An arginine just ahead of an exposed strand is the landmark of this site, offering a binder both its backbone and its charged side chain. The target is a pyridoxamine 5'-phosphate oxidase N-terminal domain-containing protein from Tistrella, and the binder is a 64-residue miniprotein. All structures and effects described here come from computational prediction and may not reflect real binding.

Target sequence: MVTIPAAEAAVLEALPFFMLGTVDATGAADCSHRGRMPRGEAGLRAEEGTHDPLVKVTGPRRLVFPDYKGNAMFNSLGNLIQRPAVSLLFLDFARGLRLRVDGDAVIHDDPARWPDAWHGWWPAALRCVEVAVTGYDAGSAGTVPRLRLDEAAVTPLR

Starting binder: MEEVTLKYIIENDPDKEEIDLAIDVLKAYYKSYYKSYKKYKDVDVTVRLDGNTLNVIIELEEKD

Co-folded model of the target and the binder:
């Protein structure tokens, strides 16, 4: 069964970063990175509740992520129009794990047709990419540093 | 000029390549994160390894 486990869904949604892998028209690989959009003004404390979700796992084989103005995602999106195959690589520093989602992407570029939930998650998004998941792999430990944020040492803006 | 600092404690035994990857990812993440705010015209991110700690220093310059 090729599904994202429910316990992993919340992890993926809250991670700070993923790398998006796509294939251009010639078959060459392309890679871009995506972070979480802050909600509100910069300089708020780095609490998770002040950021839009990184992605949302909308079903066991469904994942959606946003695209914002200024992401410079045009290479990745152009590739997805030609070839829908996509890989998402998440670095879970808390567990020291690489997490990989493979699938086929559909671009949703008409916000008037989106489910209401997507507007709630990503009010600033210009478009969303929906992934039909074909594989999920929580890779082996030790290929990524295991990092813990020292909350006492964080110096917020302002 | 504003500054944000964060400290990450390394809890396993990564090799140099794994640490360099984490440094590059943290730099890219924080630069992209703060550049998404309209009020900043320049964002510099430095990540330094100090013992078992990655120190992230983010320097932010506001638009006039």
């Amino acid at each position: 069964m090729v599904t994202i486990p429910a316990a992993e869904a919340a992890v993926l949604e809250a991670l700070p970063f993923f790398m998006l892998g796509t294939v251009d028209a010639t078959g060459a690989a392309d890679c871009s990175h995506r972070g979480r959009m802050p909600r509100g003004e910069a300089g708020l404390r780095a609490e998770e509740g002040t950021h839009d979700p990184l992605v949302k796992v909308t079903g066991p084989r469904r994942l959606v992520f946003p695209d914002y103005k200024g992401n410079a995602m045009f290479n990745s999106l152009g590739n997805l129009i030609q070839r829908p195959a996509v890989s998402l690589l998440f670095l879970d520093f808390a567990r020291g794990l690489r997490l990989r989602v493979d699938g086929d992407a559909v671009i949703h570029d008409d916000p008037a047709r989106w489910p209401d939930a997507w507007h709630g998650w990503w009010p600033a998004a210009l478009r969303c990419v929906e992934v039909a998941v074909t594989g999920y792999d929580a890779g082996s430990a030790g290929t990524v540093p295991r990092l813990r944020l020292d909350e006492a040492a964080v110096t917020p803006l302002r | 000029m504003e500054e944000v600092t964060l400290k990450y404690i390394i809890e396993n035994d990564p090799d140099k390549e794994e640490i360099d990857l984490a440094i590059d990812v943290l730099k890219a993440y924080y630069k992209s994160y703060y550049k998404s705010y309209k009020k900043y015209k320049d964002v510099d991110v430095t990540v330094r390894l100090d013992g078992n700690t990655l120190n992230v220093i983010i320097e932010l310059e506001e638009k006039d």

At the start, the binder's first strand pairs with the target's strand, and binder Glu11 forms salt bridges with that arginine, Arg146, and nearby Arg148. The binder's helix lies across target Phe17, Leu91 and Phe93. Every change is made in the binder and judged against the best design so far.

## Variant 1: position 37

With asparagine in place of Tyr37, predicted binding is essentially unaltered. The tyrosine rests against target Pro38, Glu41 and Ala42, while asparagine only grazes Glu41. This packing seems to contribute little, and the starting design stays.

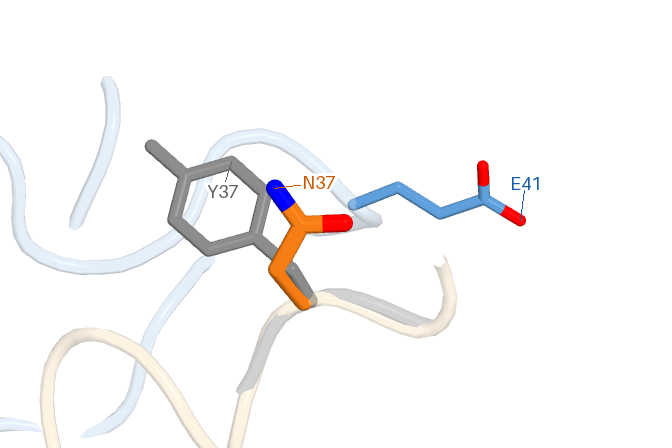
Asparagine in place of Tyr37 near target Glu41, with the old binder overlaid on the new pose, the old side chain gray, the new one orange and target residues blue. The close-ups each come from a single predicted structure, whose polar contacts are dashed; some don't hold up in repeat predictions, and the text doesn't count them.

## Variant 2: position 2

Leucine in place of Glu2 appears beneficial to predicted binding. Glutamate hardly reaches target Leu157, whereas leucine packs against Pro156, a nonpolar ring suited to a greasy partner.

The strand pairing also shifts. Binder Met1 gains a backbone hydrogen bond with target Leu157, and binder Glu3 takes over from Thr5 in pairing with target Thr155. Either the packing or the new pairing could explain the gain. Leu2 is carried forward.

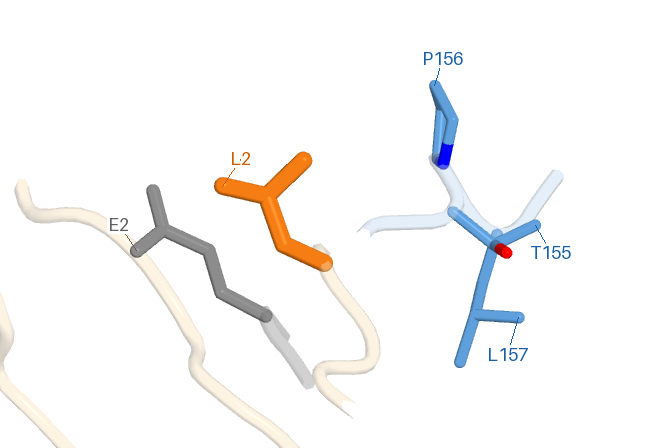
Leucine in place of Glu2, with target Thr155, Pro156 and Leu157.

## Variant 3: positions 6 and 18

With isoleucine in place of both Leu6 and Glu18, modelled binding is weaker. Strand residue 6 loosens its contact with target Leu149 and Ala152, and helix residue 18 moves from target Thr143 to Pro145. Isoleucine branches close to the backbone and may fit one site poorly, but the two effects cannot be separated. Neither is kept.

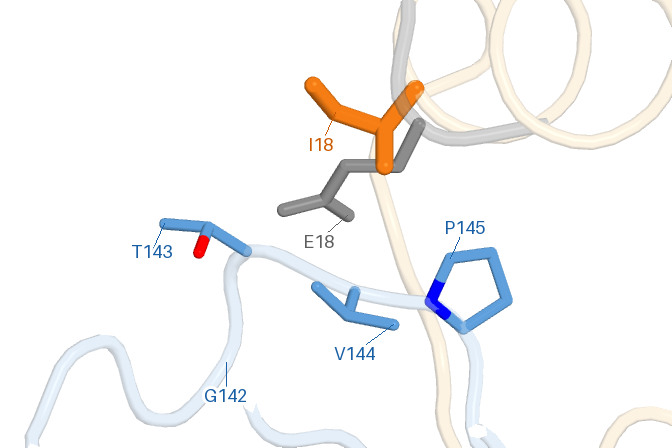
Isoleucine in place of Glu18, with target Thr143, Val144 and Pro145.

## Variant 4: positions 18, 40 and 64

With methionine in place of Glu18, phenylalanine in place of Tyr40 and asparagine in place of Asp64, expected binding is about the same. Met18 keeps the contact with target Thr143 and adds Val144, Phe40 settles against target Leu44, and residue 64 still has no lasting contact. The extra nonpolar packing brings no clear benefit, and the variant is set aside.

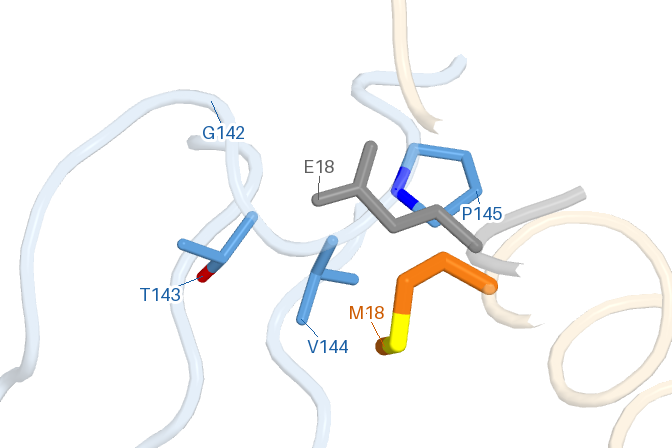
Methionine in place of Glu18, with target Thr143 and Val144.

## Variant 5: positions 4, 6 and 12

Alanine in place of Val4, tyrosine in place of Leu6 and aspartate in place of Asn12 together appear inconsequential for predicted binding. Tyr6 still covers target Leu149. In the loop, Asp12 keeps a hydrogen bond to the backbone of target Arg146 but loses the one to Val144.

Ala4 meets target Leu157 as the strand slides, with binder Glu3 now pairing with target Arg158 and Met1 letting go. One pairing seems to substitute for another, and nothing is kept.

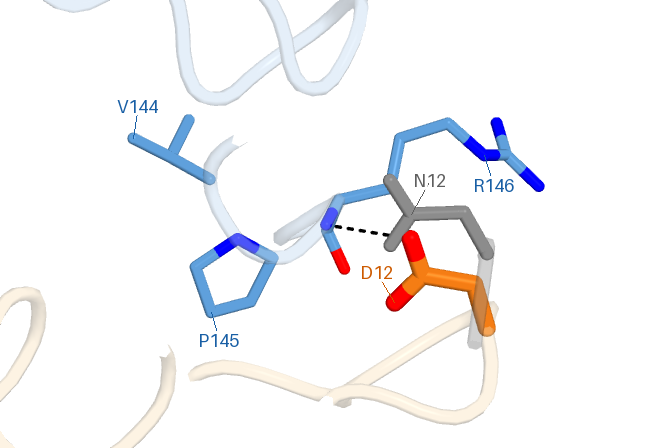
Aspartate in place of Asn12, with target Val144, Pro145 and Arg146.

## Variant 6: positions 4 and 33

With alanine in place of Val4 and glutamate in place of Tyr33, computed binding is much the same. The strand slides as before. On the helix, Tyr33 bonds to the backbone of target Gly43 and lies against Arg45, Ala46 and His51, while glutamate makes only a hydrogen bond to His51. That bond may offset the lost packing. The best design so far stands.

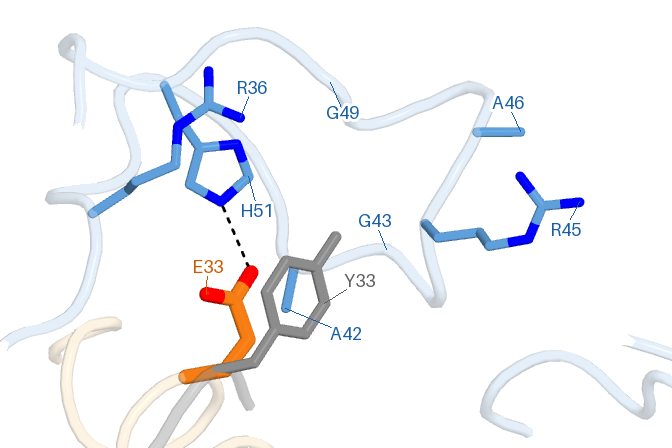
Glutamate in place of Tyr33, with target Gly43, Arg45, Ala46 and His51.

## Variant 7: position 19

With methionine in place of Ile19, predicted binding is unaltered. The longer side chain turns a glancing contact with target Pro145 into packing, but this helix position seems peripheral. Ile19 stays.

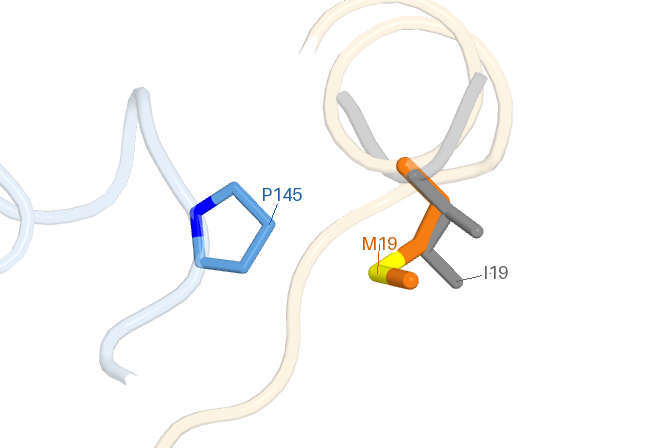
Methionine in place of Ile19, with target Pro145.

## Variant 8: position 29

Histidine in place of Tyr29 appears to strengthen modelled binding. The smaller ring still rests on target Pro16 and Phe17 but no longer reaches Ala46. Binder Leu21 and Tyr34 also lose packing, so the contacts do not explain the gain. His29 is carried forward.

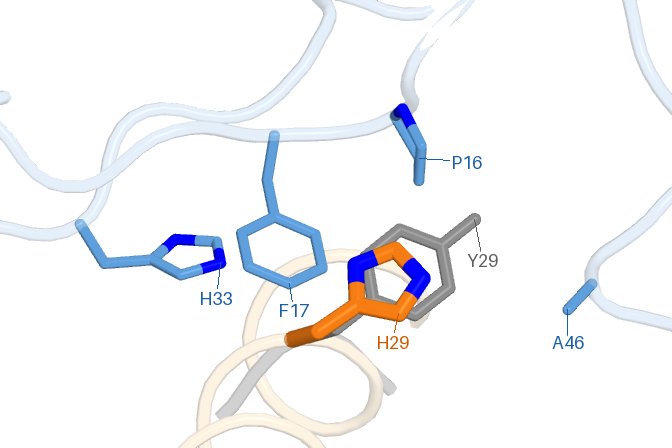
Histidine in place of Tyr29, with target Pro16, Phe17, His33 and Ala46.

## Variant 9: positions 4, 12 and 37

With serine in place of both Val4 and Asn12, and phenylalanine in place of Tyr37, expected binding is about the same. Ser4 bonds to the backbone of target Thr155 as the strand slides. Ser12 retains the hydrogen bond to target Arg146, though not the contacts with Val144 and Pro145. Phe37, lacking a hydroxyl, loses a bond to target His51 but stays on Pro38. None is adopted.

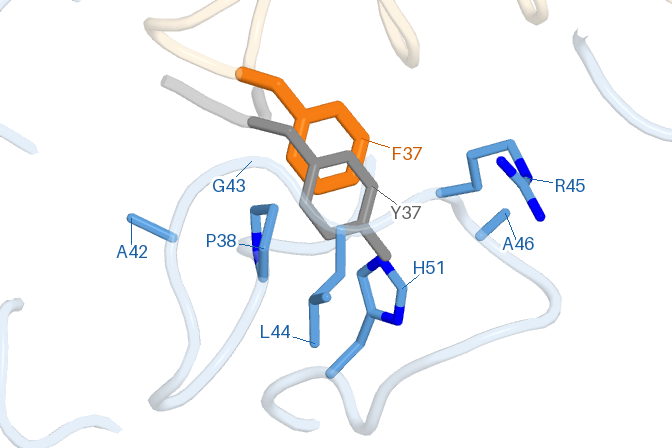
Phenylalanine in place of Tyr37, with target Pro38, Ala42 and His51.

## Variant 10: position 4

With alanine in place of Val4 as the only change, predicted binding holds level. Residue 4 moves from target Val154 to Pro156 and Leu157, and the familiar slide recurs. The smaller side chain is thus enough to shift the modelled pairing, with no evident advantage. Val4 stays.

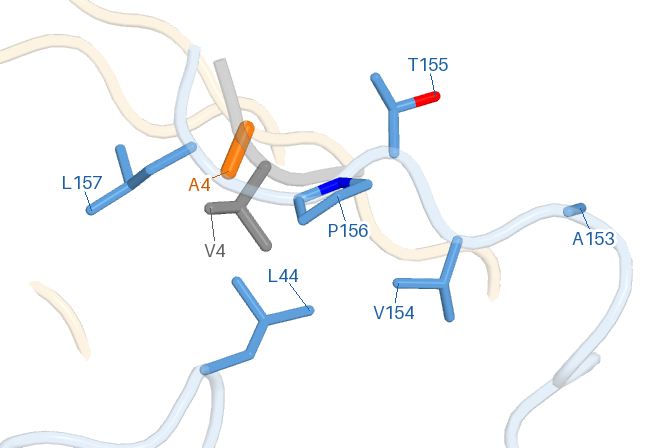
Alanine in place of Val4, with target Val154, Pro156 and Leu157.

## Variant 11: positions 3 and 21

Arginine in place of Glu3 and phenylalanine in place of Leu21 together appear beneficial to computed binding. Arg3 repeats the glutamate's contacts with target Thr155 and Leu157. On the helix, leucine only brushes target Arg98 and Val144, whereas Phe21 packs against Leu91 and Arg98.

A broad ring suits both a leucine and an arginine's flat face, making Phe21 the likelier contributor, although it is not tested alone. Both changes are kept.

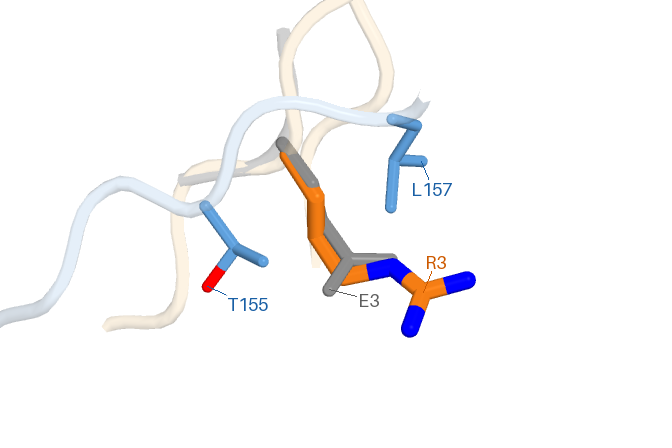
Arginine in place of Glu3, with target Thr155 and Leu157.

## Variant 12: position 8

With phenylalanine in place of Tyr8, predicted binding is weaker. Both rings cover target Leu147 and Leu149. Elsewhere, binder Val4 loses target Leu44, and binder Tyr30 and Tyr33 lose contacts with target Arg45. The hydroxyl may help seat the binder against that loop, though it shows no direct bond to the target. Tyr8 stays.

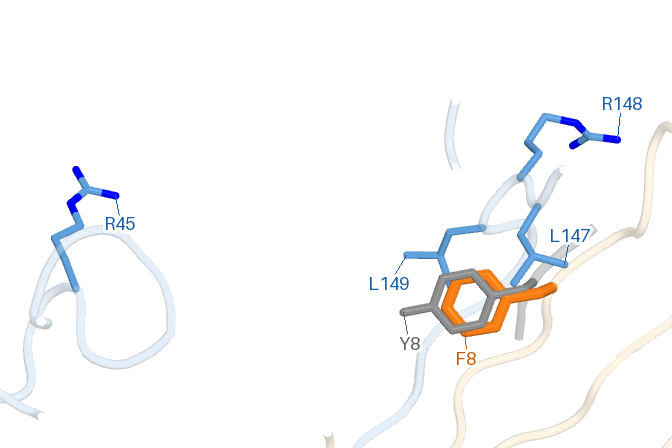
Phenylalanine in place of Tyr8, with target Arg45, Leu147 and Leu149.

## Variant 13: positions 30 and 36

With methionine in place of Tyr30 and glycine in place of Ser36, expected binding is reduced. Tyr30 lies against target Arg45, but methionine merely skims Ala46, and Gly36 nearly loses target Pro38. Lost packing or glycine's tendency to loosen a helix could be responsible. A new salt bridge from binder Lys7 to target Asp150 does not compensate, and both changes are dropped.

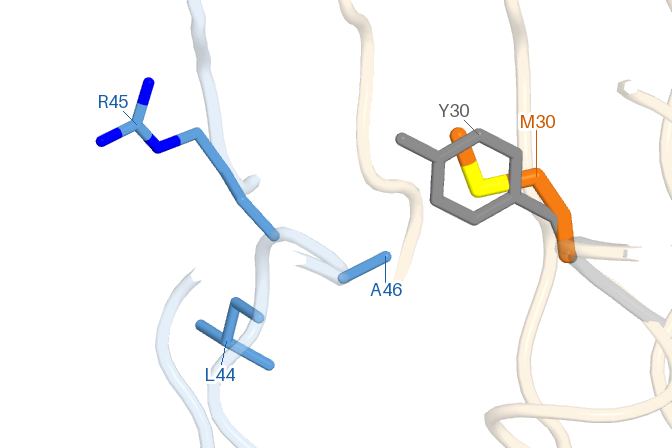
Methionine in place of Tyr30, with target Leu44, Arg45 and Ala46.

## Variant 14: positions 21 and 54

Threonine in place of Phe21 and methionine in place of Leu54 together appear detrimental to modelled binding. Met54, on the third strand, preserves the contact with target Leu147. The short threonine loses target Leu91 and scarcely reaches Arg98. This again suggests that position 21 needs bulk, though Met54 may share the cost. Neither is kept.

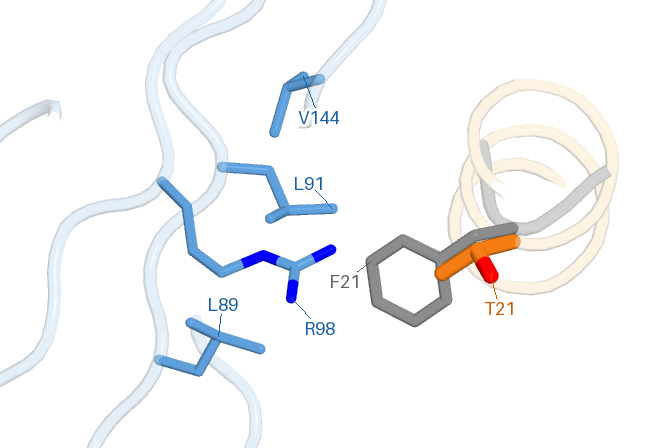
Threonine in place of Phe21, with target Leu91 and Arg98.

## Variant 15: positions 4, 5 and 37

With alanine in place of Val4, serine in place of Thr5 and leucine in place of Tyr37, predicted binding is about the same. The strand slides again: residue 4 trades target Leu44 for Pro156 and Leu157, and residue 5 pairs with target Thr155 instead of Ala153. Leu37 covers target Pro38 and Ala42 without tyrosine's bond to His51. The best design so far stands.

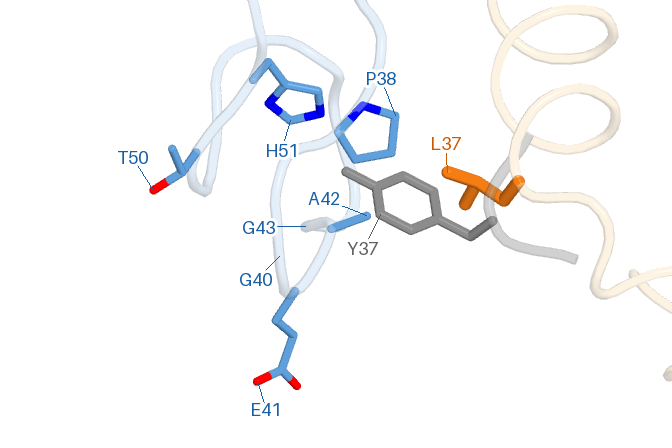
Leucine in place of Tyr37, with target Pro38, Ala42 and His51.

## Variant 16: positions 12, 28 and 37

With aspartate in place of Asn12, isoleucine in place of Ala28 and leucine in place of Tyr37, computed binding is enhanced. Asp12 and Leu37 make the same contacts as in earlier variants. Ala28 has no stable partner by this stage, while the larger isoleucine reaches target His33. Binder Ser32 joins it there, and binder Phe21 adds target Val144.

Asp12 and Leu37 have each appeared in neutral combinations, which points to Ile28 without proving its role. All three are carried forward.

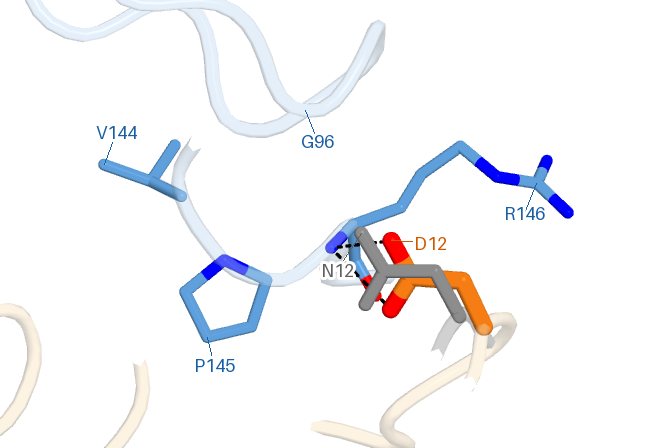
Aspartate in place of Asn12, with target Val144, Pro145 and Arg146.

## Variant 17: position 12

Serine in place of Asp12 appears inconsequential for predicted binding. Serine gives up packing on target Pro145 but keeps the hydrogen bond to the backbone of Arg146, so a negative charge seems unnecessary here. Asp12 stays.

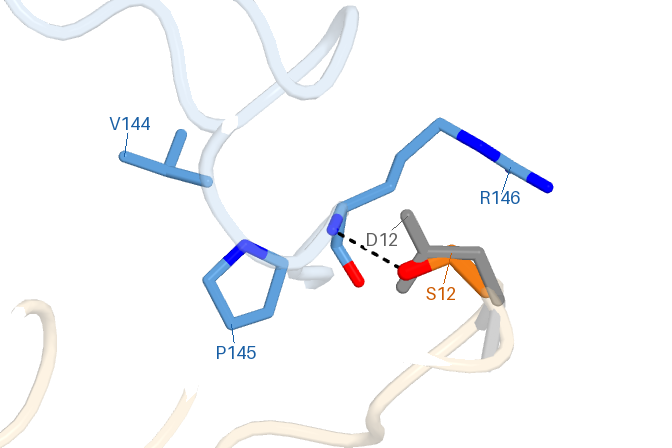
Serine in place of Asp12, with target Pro145 and Arg146.

## What the target wants

The best design overall is variant 16, with Leu2, Arg3, Asp12, Phe21, Ile28, His29 and Leu37. Its interface is confidently modelled, and its predicted binding is far better than that of the starting design.

Final binder: MLRVTLKYIIEDDPDKEEIDFAIDVLKIHYKSYYKSLKKYKDVDVTVRLDGNTLNVIIELEEKD

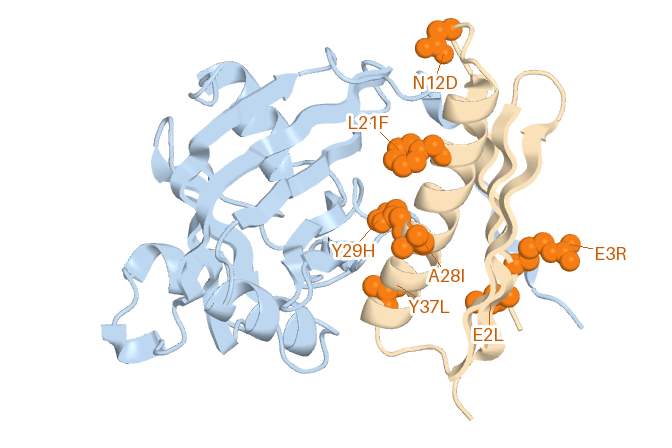
The final complex, with the target pale blue, the binder pale orange and side chains that differ from the start as orange spheres.

The predictions favor a binder strand paired along the target from Arg146 to Leu157. It carries leucine at position 2 against target Pro156, and Leu6 and Tyr8 over target Leu149 and Leu147. In the following loop, a small polar residue at 12 bonds to the target's backbone. Binder Glu11, never varied, retains its salt bridges to target Arg146 and Arg148.

On the helix, the predictions favor a large aromatic residue at 21 against target Leu91 and Arg98, histidine at 29 over target Pro16 and Phe17, and probably isoleucine at 28 beside target His33. Binder positions 4, 19 and 37 tolerate the alternatives tried.

They argue against removing the hydroxyl of binder Tyr8. Three pairs are also best avoided: isoleucines at 6 and 18, methionine at 30 with glycine at 36, and threonine at 21 with methionine at 54. Added contact alone does not reliably improve predicted binding.